# Side-chain changes in a minibinder against a GGDEF domain-containing protein

The target was a GGDEF domain-containing protein from Aliarcobacter butzleri.

Target sequence: MKHKVDELYSMAQNLEQQASIDILTGIFNRMKFEEYFDLEVQKAKMHRNPLSIILLDIDDFKKVNDTFGHNEGDEVIKSISNLLTKNVRGTDTLSRWGGEEFVILLPSTSLEQAKIVANNLRKIIFDHDFNIPQQKISCSFGVAIYNPEDTKEELFKRVDKILYKAKNSSKNIVFGEDELDDLTIN

Starting binder sequence: MTAYQRLNALELELSRRALAEGRDDLVERLSREHERFDREHFGGLPDNPAAYDAVPLETQIDFFARVTA

The predicted pose of the binder on its target:
């Protein structure tokens, strides 16, 4: 017990020193998310539970930066990060995926349930006052479910395509796997 | 790291080690005991991860020491 406690303190200290946190937002970065993803896939296989992923991107973010400056863009990113943090479950994993992209991993969550979560987050972000004159901020969302035959790369590529279609549609919208289903998809 | 992030990062690392050792039972136990931890300290899954800020590091360490014993 005493040696295990000392080992755990050392582990906690080492984890604190790892580059696992996005400096701007204070949430996990992409690398730490991928570690959580690997574990959650194993857990989902063991329990035969659904596992879903949400990828989201800030609509017209370049325009925000170009019009109001990069400092204001950073404040938007931080505000969205705070909104997401307050509105995901303790079992969900939230990370900054890229510059204006966020990713959420949803254990024990079906595609339909994940689309509901995404739409709730979409509304929360859209209804929030970012204190930017005459400008609504919105996000577009891609939602996918992990299939047992998926590699990590295949799942991420699929959700990225779904998000891409949402961003090139009306924006401020949630697309799932059925919106990927056009004539070019096998 | 926040207290929430630290607890989840410890669980992740312990789970990764358990999987490498073929201890699927320990991975399941870690997940189940986290749910029990949430019930005991918050009455269930907390709506706000900041609830974990009331849980000292020593409490988190003792929890994991017991679960992995």

All structures and outcomes described here were predicted by computation, and none was measured in an experiment.

## Variant 1: F64->Y

The modelled interface after F64->Y was plausibly far less stable. Binder F64, in helix 4, had rested against target L8, and the tyrosine variant could not be placed reliably on the target. The added hydroxyl may have been costly to bury against a leucine. The starting sequence remained the working design.

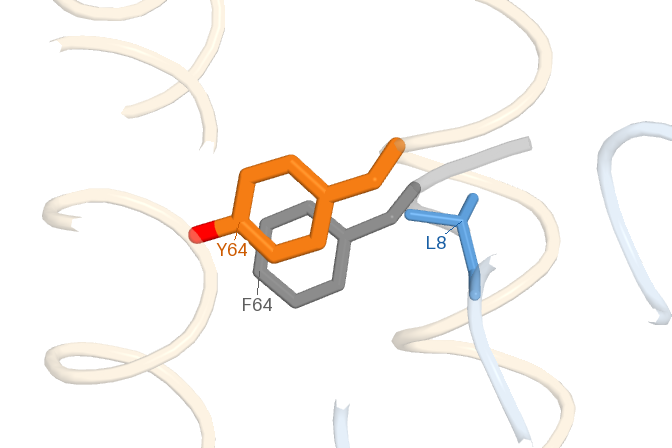
F64->Y beside target L8, with the old side chain in gray, the new one in orange and the target in blue. Each close-up shows one of several predicted models, with close polar atoms joined by dashes; a bond that most other predictions lack is treated as absent in the text.

## Variant 2: L14->A + I61->L

Checked L14->A + I61->L in silico; it looked like a major downgrade and was dropped. Binder L14 in helix 1 had touched target L8 and M11, while binder I61 in helix 4 had covered target V5, L8 and Y9. No dependable complex emerged. Shrinking one side chain and reshaping the other probably loosened this shared hydrophobic patch, though their effects could not be separated.

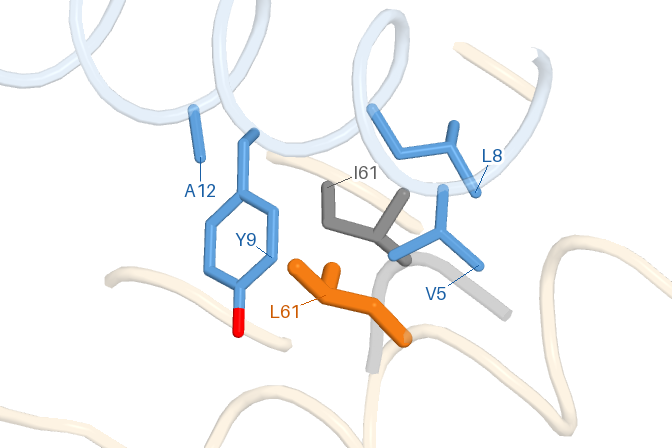
I61->L with target V5, L8, Y9 and A12.

## Variant 3: R6->Y

If R6->Y were made, binding would be expected to suffer severely. Binder R6 in helix 1 had only grazed target A12 and E16, so its contacts hardly explained why the binding mode became uncertain. Lost attraction to the negative charge of target E16 was one possibility. Arginine stayed.

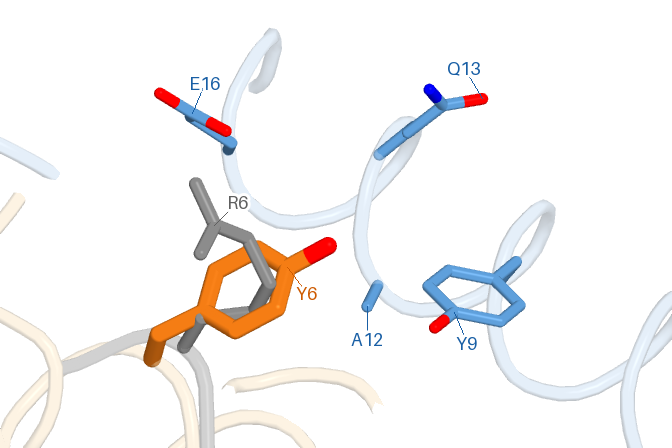
R6->Y facing target Y9, A12, Q13 and E16.

## Variant 4: T68->I

The binder bearing T68->I was predicted to stick about as well as the working design. In helix 4, binder T68 had brushed target K4, whereas isoleucine lay against target L8. Binder L14, I61 and F64 already surrounded that leucine, so another nonpolar neighbour perhaps added little. The change was not kept.

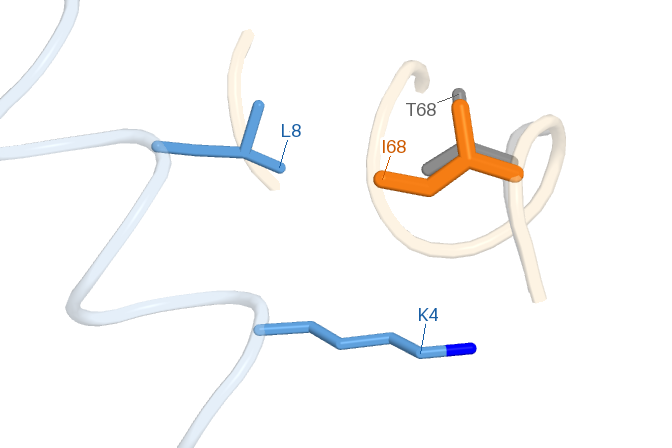
T68->I near target K4 and L8.

## Variant 5: L12->Y + E58->M

After L12->Y + E58->M, the computed interface was plausibly less stable. Binder L12 in helix 1 had nestled against target E35, Y36 and L39, and binder E58 in helix 4 had just reached target Y9. The variant had no well-defined placement. Tyrosine may have been too bulky for the leucine's site, but losing the glutamate could also have mattered. Neither change was retained.

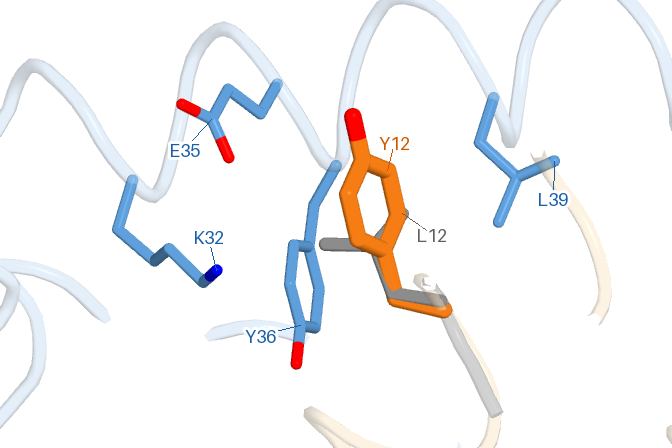
L12->Y among target K32, E35, Y36 and L39.

## Variant 6: Q5->V + S15->F

Checked in silico, Q5->V + S15->F looked like a steep downgrade and was set aside. Both positions lay in helix 1. Binder Q5 had hydrogen-bonded to the backbone of target G26 and leaned on target F28, while binder S15 had met target L39. Valine could not supply that hydrogen bond, and phenylalanine may have crowded the serine's site, but there was no trustworthy complex to confirm either cause.

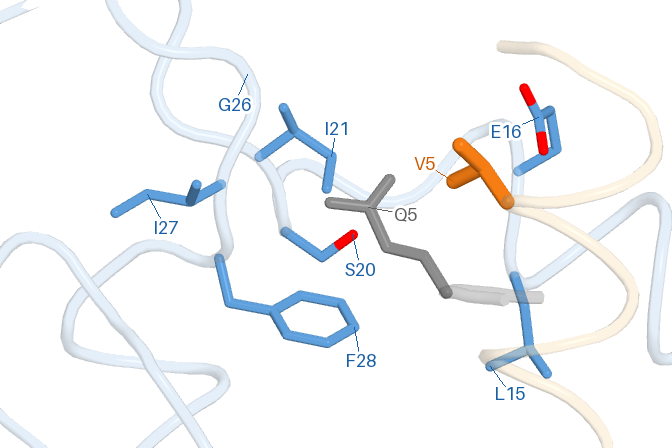
Q5->V, overlaid on the earlier design's pose, near target I21, G26, I27 and F28.

## Variant 7: M1->R + S15->W + L45->S

If M1->R + S15->W + L45->S were made, binding would probably be badly compromised, according to the prediction. Binder M1 had touched target E16 and I21, with a backbone hydrogen bond to the former. Binder S15 had adjoined target L39, and the binder's loop residue L45 had lain across target R89 and G90. The new contacts could not be resolved. Lost nonpolar packing and the bulk of tryptophan were both possible causes, and all three changes were discarded.

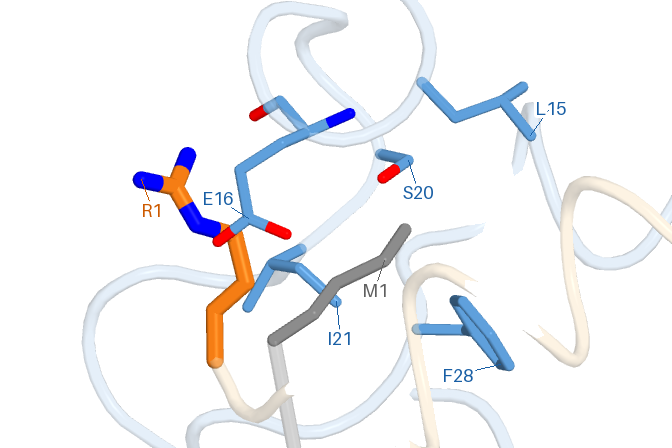
M1->R, superimposed on the earlier design's pose, with target L15, E16, S20, I21 and F28.

## Variant 8: Q5->D + A69->Y

The binder bearing Q5->D + A69->Y was predicted to stick far worse than the working design, which stayed in place. Its position on the target became unclear. Aspartate, shorter than binder Q5 and lacking its amide donor, probably could not preserve the bond to the target G26 backbone. The binder's terminal A69 had only skimmed target M1, although an effect of tyrosine there could not be excluded.

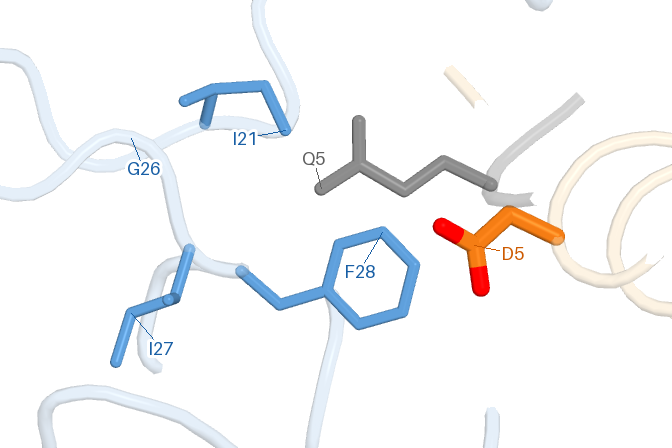
Q5->D beside target I21, G26, I27 and F28.

## Variant 9: R6->A

The predicted interface after R6->A was plausibly much less stable, with no convincing bound arrangement. Binder R6 had made only glancing contact with target A12 and E16, yet both a small and a large replacement had now fared badly. This suggested that losing the arginine, perhaps its charge, mattered more than crowding. It was retained.

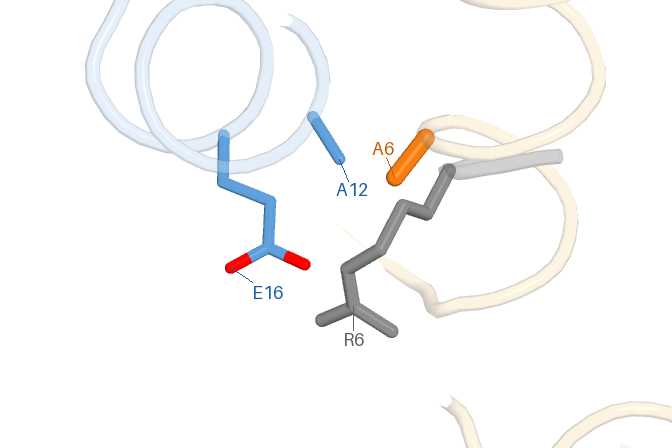
R6->A opposite target A12 and E16.

## Variant 10: L14->E + T68->V

An in silico check of L14->E + T68->V pointed to a large downgrade, and the pair was dropped. The variant found no reliable docking position. Glutamate put a charge where binder L14 had met the nonpolar target L8 and M11. That seemed the likelier cause, since binder T68 scarcely reached target K4 and had tolerated isoleucine, but neither change was tested alone.

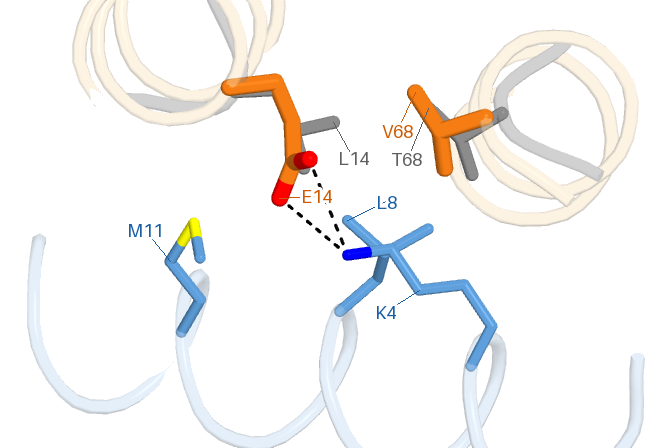
L14->E + T68->V with target K4, L8 and M11.

## Variant 11: M1->V

If M1->V were made, binding would be expected to weaken. Methionine at the binder's N-terminus had reached target E16 and I21, and with valine the complex was poorly defined. A short, branched side chain presumably could not cover the same surface as a long, flexible, nonpolar one. Methionine stayed.

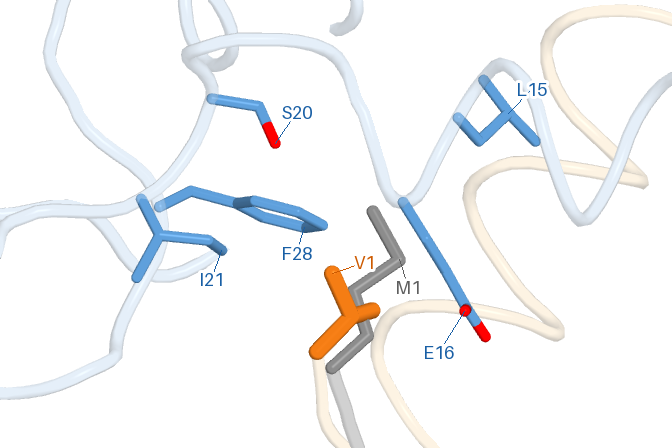
M1->V near target L15, E16, S20, I21 and F28.

## Variant 12: E58->P + F63->H + T68->I

With E58->P + F63->H + T68->I, the modelled interface was plausibly less stable, and its geometry was uncertain. The old contacts of these helix 4 residues explained little: binder E58 and T68 had grazed target Y9 and K4, respectively, and binder F63 had no consistent target partner. Because T68->I alone had been neutral, proline or histidine may have disturbed the binder's own fold. The set was not carried forward.

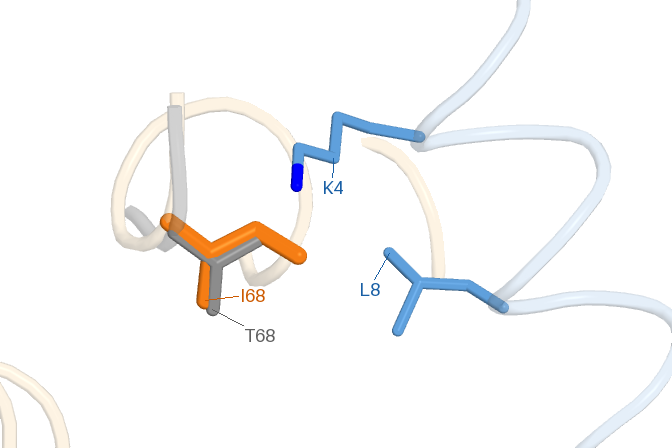
T68->I alongside target K4 and L8.

## Variant 13: Q5->P + L10->R + L57->K

Checked Q5->P + L10->R + L57->K in silico; it looked like a severe downgrade. Binder L10 in helix 1 had sat against target M11, A12 and L15, and binder L57 in helix 4 against target Y9. Both became charged, while proline removed the side chain bonded to target G26 and may have distorted helix 1. Any of these could explain why no credible complex formed. The starting sequence was still the working design.

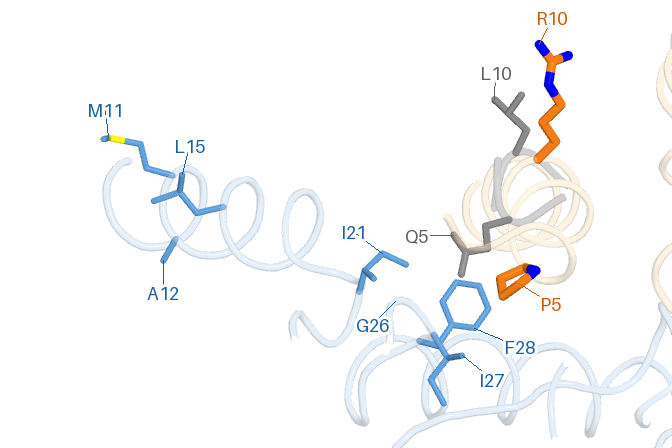
Q5->P and L10->R with target M11, A12, L15, G26 and F28.

## Variant 14: N8->H + P49->L

If N8->H + P49->L were made, binding would probably be improved, by the model's estimate. Binder N8 in helix 1 had contacted target Y36 through packing and a backbone hydrogen bond. Histidine lay against both target F28 and Y36 and hydrogen-bonded to target T93, its polar ring apparently suiting an aromatic site with a hydroxyl nearby. In helix 3, binder P49 had hardly reached target T85, whereas leucine settled against target T85 and V88.

Elsewhere, binder R16, N48 and Y52 gained contacts with target L39, K86 and G90, respectively. Hydrogen bonds from binder Y4 to target G90 and binder A9 to target Y36 disappeared, as did the contact of binder L12 with target E35. Neither change could be credited alone, and both entered the working design.

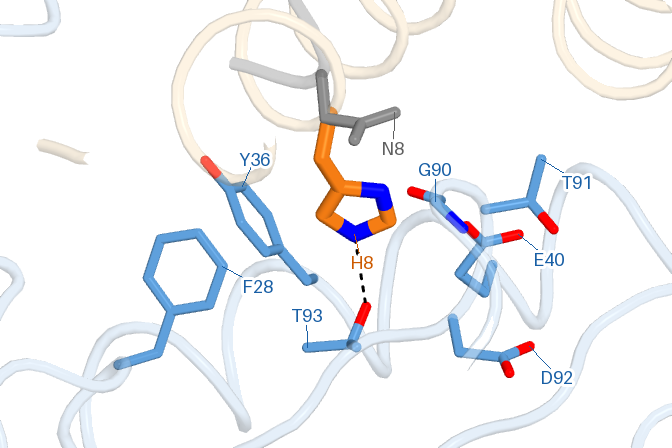
N8->H among target F28, Y36, E40 and G90 through T93.

## Variant 15: L19->F

The binder bearing L19->F was predicted to stick better than the working design. Binder L19 in helix 1 had touched target Q42, and phenylalanine extended across target Q42, K43 and M46. The broader ring probably covered more of the methionine and the lysine's aliphatic stem. This seemed to outweigh a new like-charge approach between binder E13 and target E35. The change was carried forward.

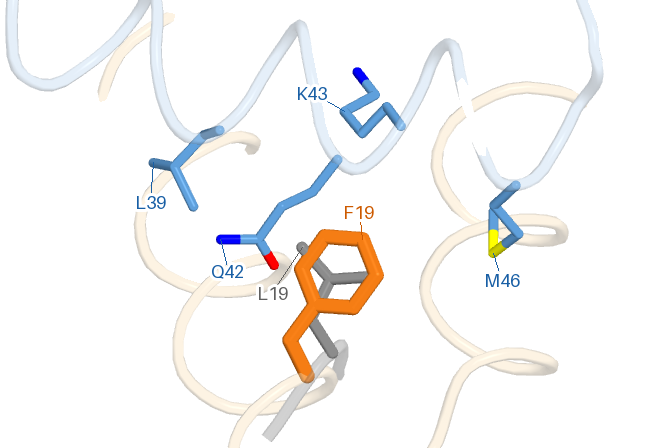
L19->F with target L39, Q42, K43 and M46.

## Variant 16: S15->Q

The computed interface after S15->Q was plausibly less stable. In the working design, binder S15 only brushed target K43, while glutamine lay against that lysine and hydrogen-bonded to it. However, binder E11 lost its salt bridge to the same lysine, binder Y4 lost contact with target F28, and the backbone hydrogen bond between binder P46 and target G90 vanished. The longer side chain may have displaced a better partner and shifted the binder. Serine was kept.

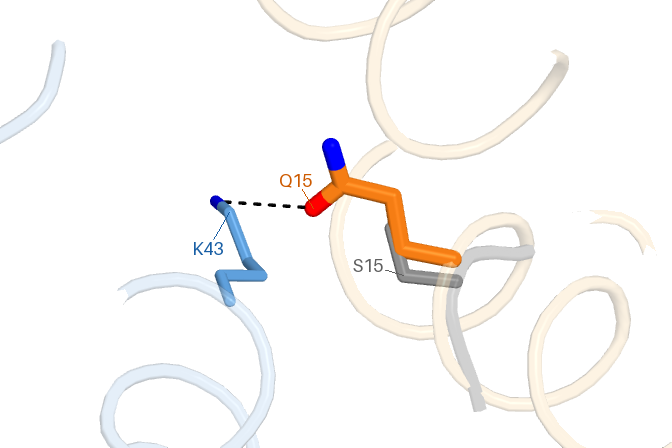
S15->Q beside target K43.

## Variant 17: L12->H + S31->D + A50->E

Checked L12->H + S31->D + A50->E in silico; it looked like a major upgrade. Binder H12 preserved the leucine's contacts with target Y36 and L39 and added a hydrogen bond to target E40. In helix 2, binder S31 had only skimmed target K43 and H47, whereas aspartate formed a salt bridge with the lysine and a hydrogen bond with the histidine. In helix 3, binder A50 had lacked a steady partner, and glutamate rested against target K86.

Binder H8, E13 and L49 also gained packing against target T93, L15 and L94, respectively, and the like-charge approach to target E35 disappeared. Better polar complementarity probably contributed, though no single change was isolated. All three were kept.

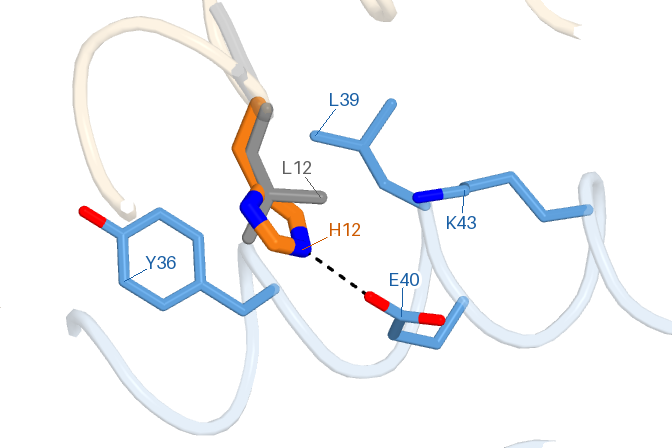
L12->H among target Y36, L39, E40 and K43.

## The resulting design

The best design carried N8->H + L12->H + L19->F + S31->D + P49->L + A50->E. It was predicted to bind far better than the start, with a confidently modelled interface.

Final binder sequence: MTAYQRLHALEHELSRRAFAEGRDDLVERLDREHERFDREHFGGLPDNLEAYDAVPLETQIDFFARVTA

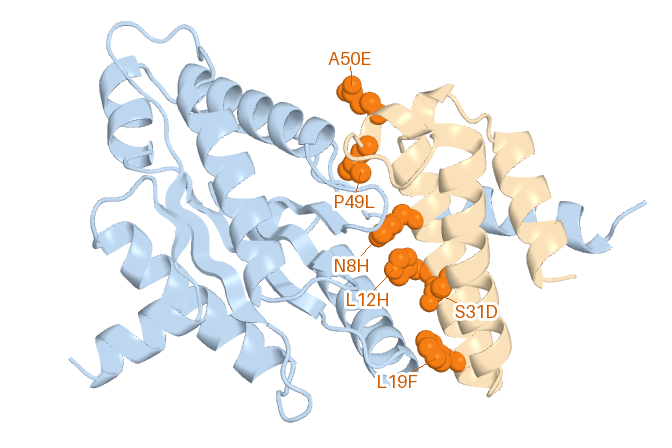
The whole final complex, with the target in pale blue, the binder in pale orange and the side chains that differ from the start as orange spheres.

## What this target wants from a binder

The predictions favored nonpolar side chains at binder L10, L14, L57, I61 and F64, against the target helix running from V5 to L15. They also favored keeping binder M1 against target I21, binder Q5 bonded to the target G26 backbone, and binder R6, which formed a salt bridge with target E16 in the final complex.

Along the target helix from Y36 to H47, the preferred binder had rings able to hydrogen-bond at positions 8 and 12, an aromatic at 19 and an acid at 31. Binder L45, L49 and E50 covered the target stretch from T85 to L94, supported by backbone hydrogen bonds. Among the adopted changes, only L19->F was tested alone.

The predictions argued against replacing binder R6, shortening M1 to valine, adding a hydroxyl to F64 or enlarging S15, even when that created a hydrogen bond. Replacing binder Q5 or putting charge into the hydrophobic patch also appeared unfavorable, though that evidence came only from combined changes.